Side-chain requirements of a minibinder against a bacterial PaaI family thioesterase

The site on this bacterial PaaI family thioesterase posed a problem of mixed chemistry. Its largely helical surface placed nonpolar side chains, which favor burial, among charged ones, which need water or a polar partner. A three-helix minibinder of 82 residues had to accommodate both.

The target sequence was: MVEDRLKRLWEFGPMFVEGTPHGAMLGIKFVAIDIDRATLSLPYDKKLVGNKETGVLHGGVLTTLLDQACGLAAIASFKEMMAVATLDLRIDYMRAAEPGKTIIAEAHAYKTTKHIAFVRGIAHEGDVNDPVATSQASFMTTAMGRKSPKKGDRQKAIQELPKPASNPEGQKA

The starting binder sequence was: SDAEDRRAVARILEAMRPAINRVFDLPSDDPEAQRLLDELMDLLYDLFLIYKRNLSTPDRFYYYYQFSRAFNAVMRAMAYHQ

All structures and binding outcomes described here were computed, with no experimental measurement behind them. Each design was made from, and compared with, the best design so far, called the reference, which was initially the starting binder.

Phe67Tyr/Phe71Tyr added hydroxyls to two rings on binder helix 3. Phe67 had rested on target Met15 and Gly19, and Phe71 on target Phe16 and Ala83. The variant was predicted to bind worse, and no reliable pose emerged. Burying hydroxyls against this nonpolar patch may have been costly, although the two edits could not be judged separately.

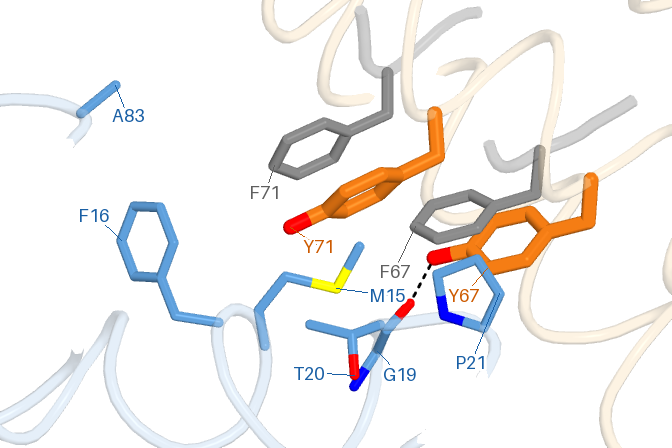
Phe67Tyr/Phe71Tyr is shown with old side chains in gray, new ones in orange, and target residues, including Met15, Phe16, Gly19 and Ala83, in blue. Each close-up shows one of several predicted models, with close polar atoms joined by dashes; only those that persist from model to model count as bonds in the text.

Met41Asn/Arg69His replaced a helix 2 methionine that touched target Phe12 and a helix 3 arginine that lay against target Glu160 and Pro162. The arginine also formed a salt bridge with Glu160 and hydrogen bonds to the target backbone at Gln159 and Glu160. When binding was evaluated, the computed call was neutral. Asn41 met target Glu11, while His69 hydrogen-bonded to Glu160 and stayed against Pro162. Binder Met75 and Met78 now reached Phe12, perhaps compensating for the missing methionine.

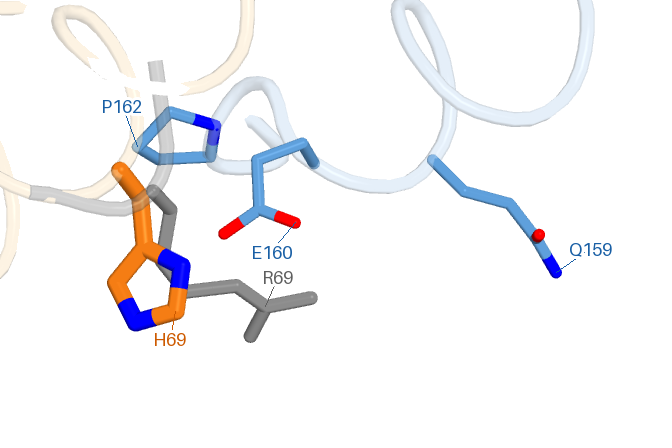
Arg69His is shown with target Gln159, Glu160 and Pro162.

Arg69Ile exchanged the same arginine, with its salt bridge and backbone hydrogen bonds, for a branched hydrocarbon. The predicted effect on binding was essentially null. Ile69 lay against target Glu160, Leu161 and Pro162, suggesting that nonpolar contact could stand in for polar bonds that had to compete with water.

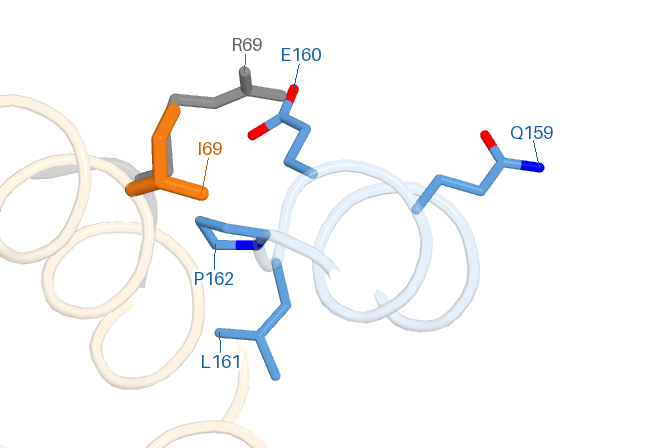
Arg69Ile is shown beside target Gln159 through Pro162.

Tyr51Ile/Ala73His altered a helix 2 tyrosine touching target Gly19 and a helix 3 alanine nestled against target Ala157, Glu160 and Leu161. This variant was expected to bind worse, and it could not be placed with confidence. An imidazole ring may have been too large for the space around the alanine methyl, though loss of the tyrosine could also have mattered.

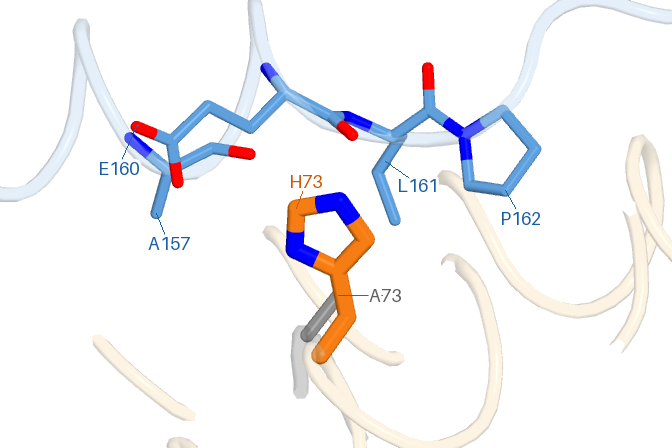
Ala73His is shown with target Ala157, Glu160, Leu161 and Pro162.

Met75Ile introduced branching at a helix 3 position that contacted target Ala83. The computed call on binding was neutral. Ile75 made no persistent contact with the target, so the methionine's contact seemed to contribute little in this setting.

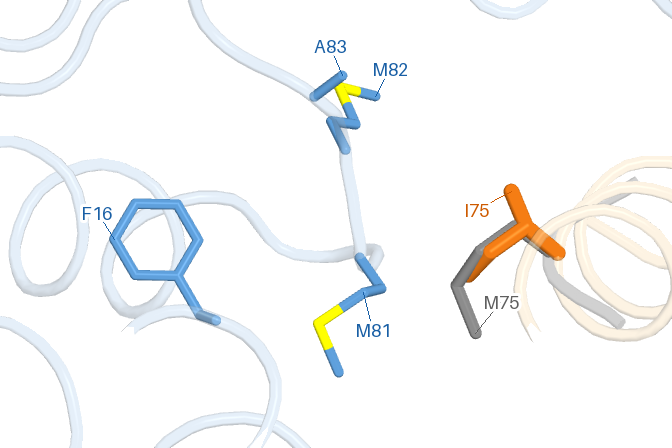
Met75Ile is shown with target Phe16, Met81, Met82 and Ala83.

Phe24Asn/Arg76Ala shortened two large binder side chains. Phe24, on helix 1, had covered target Asp153, Arg154 and Ala157, while Arg76, on helix 3, had touched target Lys156 and Ala157 and paired with Glu160. The modelled effect was about null. Neither replacement held a steady contact, and the pose shifted, with binder Asp42 gaining a salt bridge to target Arg8. That rearrangement may have offset the losses, but the contacts did not fully explain the tolerance.

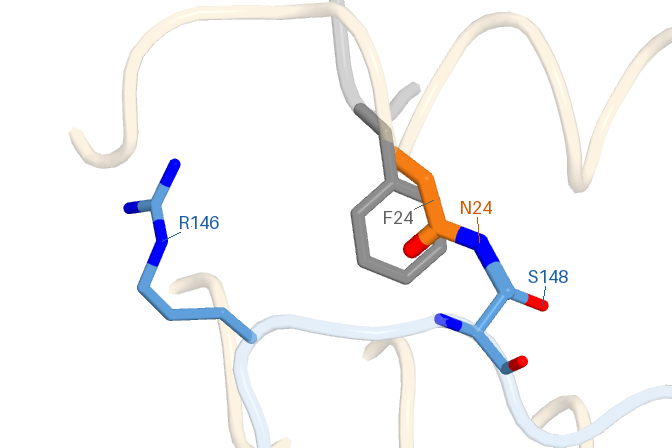
Phe24Asn is shown near target Arg146 and Ser148, with the old binder superposed on the new pose.

Arg76Gln put a neutral amide in place of the arginine that met target Lys156, Ala157 and Glu160. The variant was predicted to bind about equally well. Gln76 remained against Lys156 and Ala157 and hydrogen-bonded to the Ala157 backbone. The salt bridge at this position again appeared dispensable.

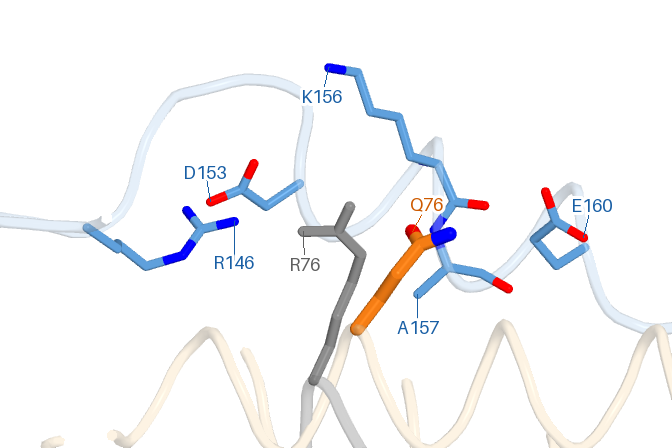
Arg76Gln is shown with target residues including Lys156, Ala157 and Glu160.

Glu14Asp/Asn21Glu changed binder helix 1, where Glu14 touched target Pro164 and the backbone of Asn21 hydrogen-bonded to target Arg154. Evaluation returned a neutral prediction. Both interactions survived, and Glu21 also reached target Ile158. A bond made through the backbone need not depend on the side chain, which probably helped the position tolerate the exchange.

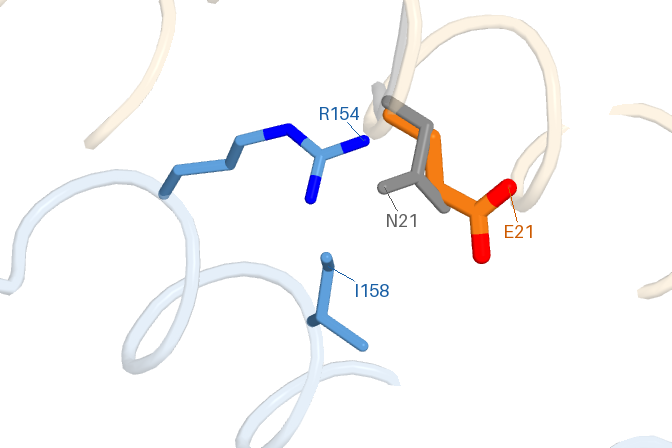
Asn21Glu is shown with target Arg154 and Ile158, the old binder being superposed on the new pose.

Phe67Ser/Arg76Tyr removed the helix 3 ring that covered target Met15 and Gly19 and introduced a ring where arginine had met target Lys156, Ala157 and Glu160. The predicted effect was unfavorable, and the binding geometry was uncertain. Since binder position 76 had accepted alanine and glutamine, loss of Phe67 was a plausible cause, but crowding by Tyr76 could not be excluded.

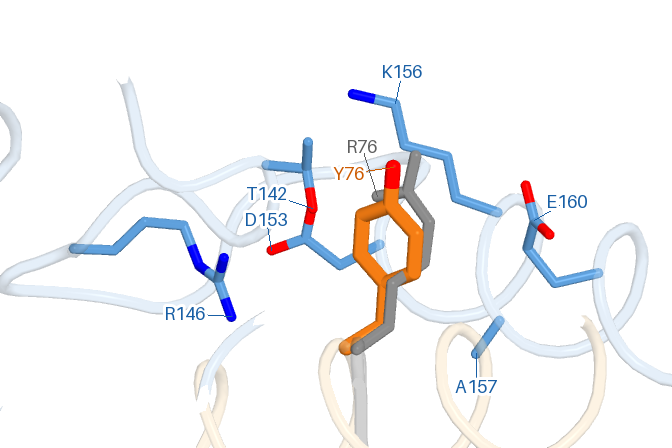
Arg76Tyr is shown with target residues including Asp153, Lys156, Ala157 and Glu160.

Met16Gly/Phe24Leu reduced two helix 1 residues, the first in contact with target Leu161 and the second with target Asp153, Arg154 and Ala157. The variant was expected to bind about as well as the reference, still the starting binder. Gly16 only grazed Leu161, and Leu24 retained contact with Arg154. Bulk seemed unnecessary at either position.

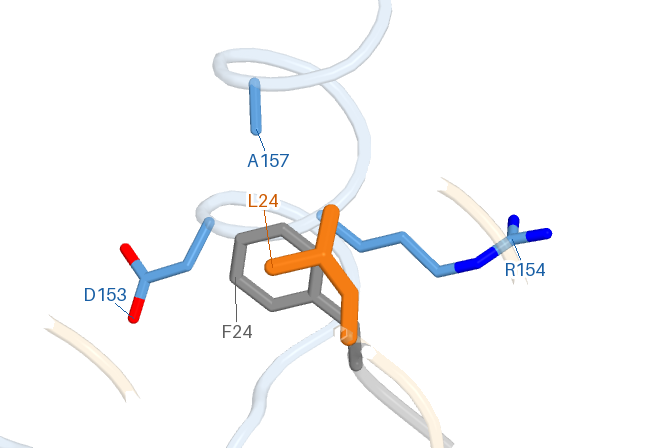
Phe24Leu is shown with target Asp153, Arg154 and Ala157.

Met16Ala/Asp42Leu shortened the same methionine beside target Leu161 and replaced a helix 2 aspartate lying close to the like-charged target Glu11. The computed call was strongly favorable, and this design became the reference. Ala16 still touched Leu161, while Leu42 settled against target Phe12. Binder Met41 extended to target Met15 and Phe16, and binder Tyr64 hydrogen-bonded to the backbone of target Gly19. Exchanging a repelled carboxylate for a hydrocarbon plausibly improved burial of this patch. Relief of repulsion was unlikely to be the whole reason, since that close approach had also vanished in both Arg69 designs without benefit, and Ala16 may have contributed.

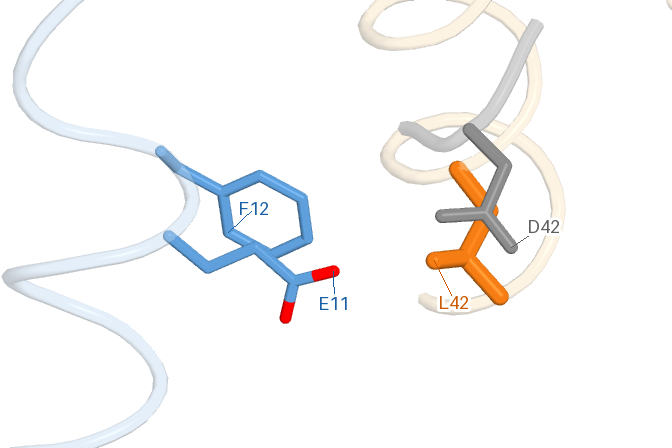
Asp42Leu is shown with target Glu11 and Phe12.

Leu44Ala trimmed a helix 2 side chain that rested on target Met15. Its predicted effect was favorable, and the edit was carried into the reference. Ala44 scarcely reached Met15, but binder Tyr45 and Phe71 gained contact with that methionine. The smaller residue may have let the neighboring rings fit more closely around it.

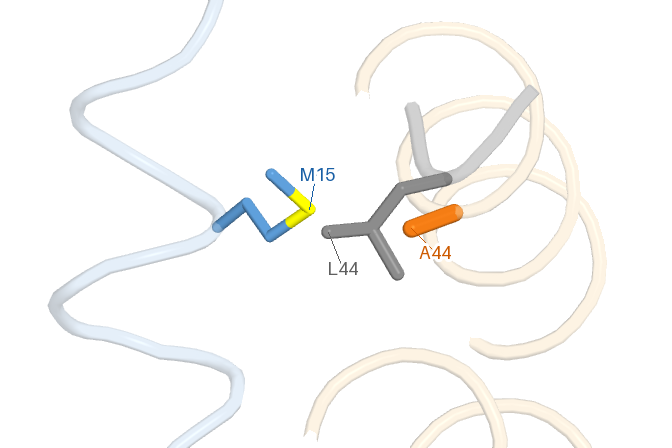
Leu44Ala is shown beside target Met15.

Phe48Ala/Lys52Arg/Ala70Ser/Ala79Gly involved two binder helices. On helix 2, Phe48 spanned target Pro14, Met15, Glu18 and Gly19, and Lys52 paired with Glu18 near target Lys29. On helix 3, Ala70 brushed target Leu161 and Pro162, and Ala79 brushed target Thr142 and Arg146. The variant was predicted to bind far worse and yielded no dependable pose. Loss of the broad aromatic contact was the simplest explanation, although serine and glycine might also have destabilized helix 3.

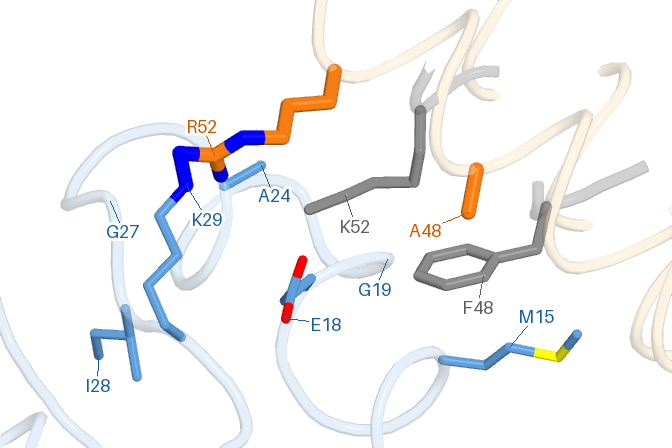
Phe48Ala/Lys52Arg is shown with target residues including Met15, Glu18, Gly19 and Lys29.

Leu42Ser/Asp59His changed the binder leucine lying on target Phe12 and a loop aspartate with no lasting target contact. The computed call was unfavorable. Ser42 made only glancing contact with Phe12, and His59 stayed unengaged, although binder Tyr45 gained a hydrogen bond to the backbone of target Glu11. A small polar residue probably suited the surroundings of Phe12 less well, but an effect of the loop edit remained possible.

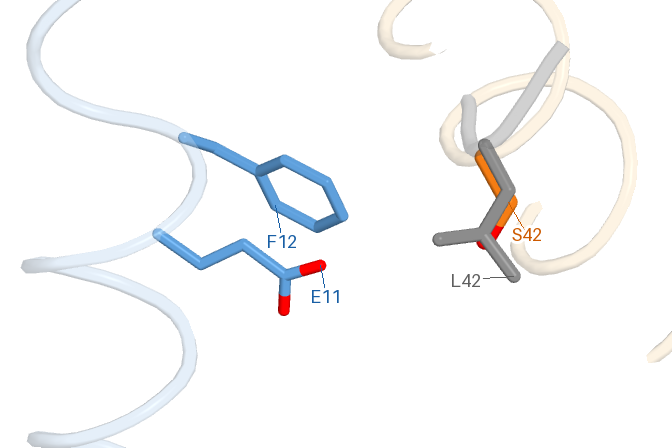
Leu42Ser is shown with target Glu11 and Phe12.

Pro27Asp/Leu55Glu/Ser56Gly/Phe61Asp altered binder loop positions 27 and 56, helix 2 position 55 and helix 3 position 61, none of which steadily touched the target in the reference. The predicted effect was favorable, and all four edits were carried forward. Glu55 just reached target Lys29, the other three remained unengaged, and binder Ile20 gained contact with target Ala157. Added negative charge might have complemented Lys29, or glycine might have eased a turn, but the contacts offered no clear explanation.

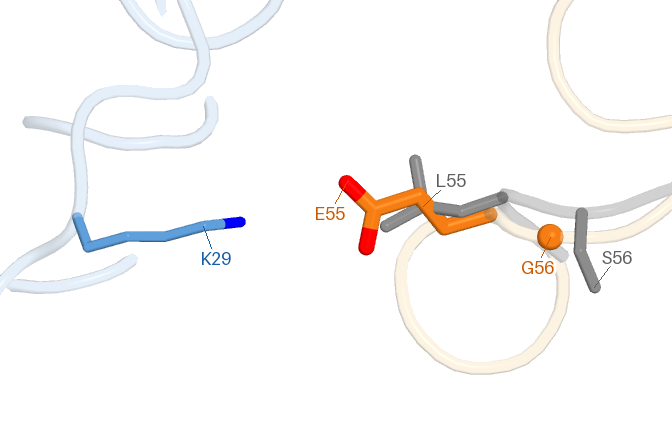
Leu55Glu/Ser56Gly is shown with target Lys29.

Ala16Phe/Asp25Pro/Phe48Ser/Met75Ala affected all three binder helices. Ala16 had lightly touched target Leu161, and Asp25 had formed a salt bridge with target Arg154. Phe48 had covered target Pro14, Met15, Glu18 and Gly19, and Met75 had met target Phe16 and Ala83. The variant was expected to bind far worse, and its placement was unresolved. Removal of Phe48 again accompanied a large decline, which suggested a central role for that ring, though proline in helix 1 or the other edits could have added to the cost.

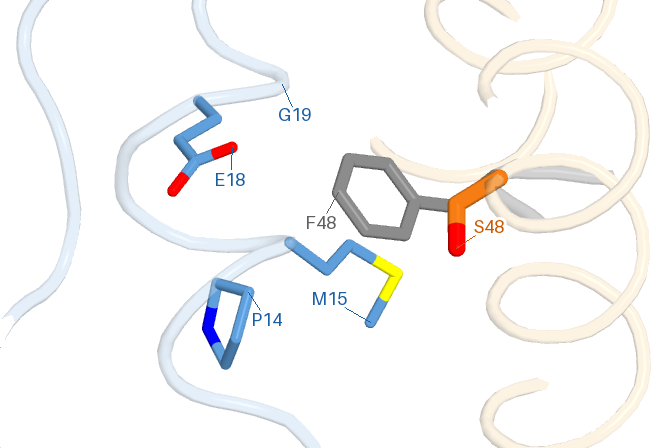
Phe48Ser is shown with target Pro14, Met15, Glu18 and Gly19, the variant being superposed on the reference pose.

Asn21Gln/Leu42Thr lengthened the helix 1 residue that hydrogen-bonded to target Arg154 through both backbone and side chain, and replaced the helix 2 leucine on target Phe12. The computed call was neutral, leaving the reference unchanged. Gln21 kept the backbone bond and touched target Ile158, while Thr42 only skimmed Phe12. Close contact with Phe12 from this position therefore seemed inessential. Threonine's extra methyl or the accompanying edits may have accounted for the difference from serine.

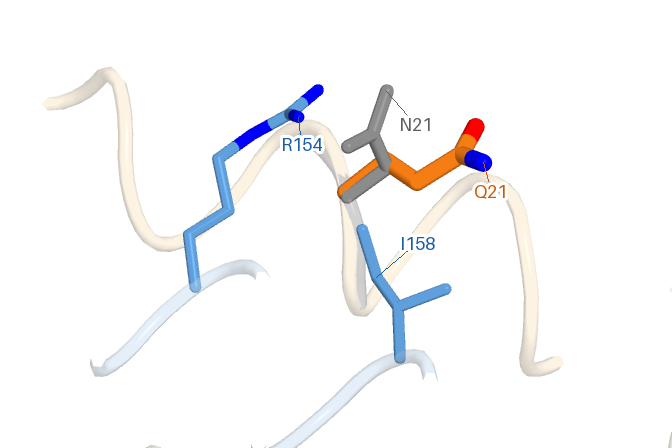
Asn21Gln is shown with target Arg154 and Ile158.

The best design overall carried Met16Ala/Pro27Asp/Asp42Leu/Leu44Ala/Leu55Glu/Ser56Gly/Phe61Asp. It was predicted to bind far better than the starting binder, through a confidently modelled interface.

Its sequence was: SDAEDRRAVARILEAARPAINRVFDLDSDDPEAQRLLDELMLLAYDLFLIYKRNEGTPDRDYYYYQFSRAFNAVMRAMAYHQ

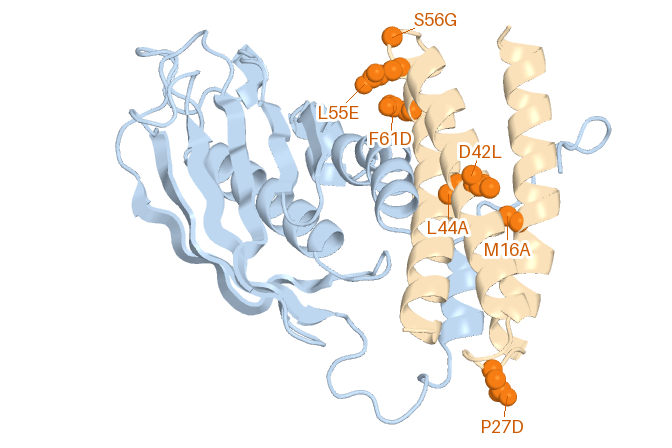
The whole final complex is shown with the target in pale blue, the binder in pale orange, and side chains differing from the start as orange spheres.

Taken together, the predictions favored a fitted nonpolar surface over target Phe12, Met15, Phe16 and Gly19. Binder Phe48, Phe67 and Phe71 appeared to carry this surface, supported by Met41 and Tyr45, although the evidence for each phenylalanine came from combined edits. Leucine was favored at binder position 42, with threonine tolerated, and alanine was preferred to leucine at 44. At the periphery, acidic residues at 27, 55 and 61 with glycine at 56 were favored as a group.

Along target Asp153 to Pro162, the best design kept nonpolar Ile20, a small Ala73 and a salt bridge from Asp25 to target Arg154, whereas binder positions 21, 24, 69 and 76 accepted varied chemistry. The predictions disfavored designs that removed the ring at binder position 48, added hydroxyls at 67 and 71, placed aspartate or serine at 42, or introduced bulk at 73.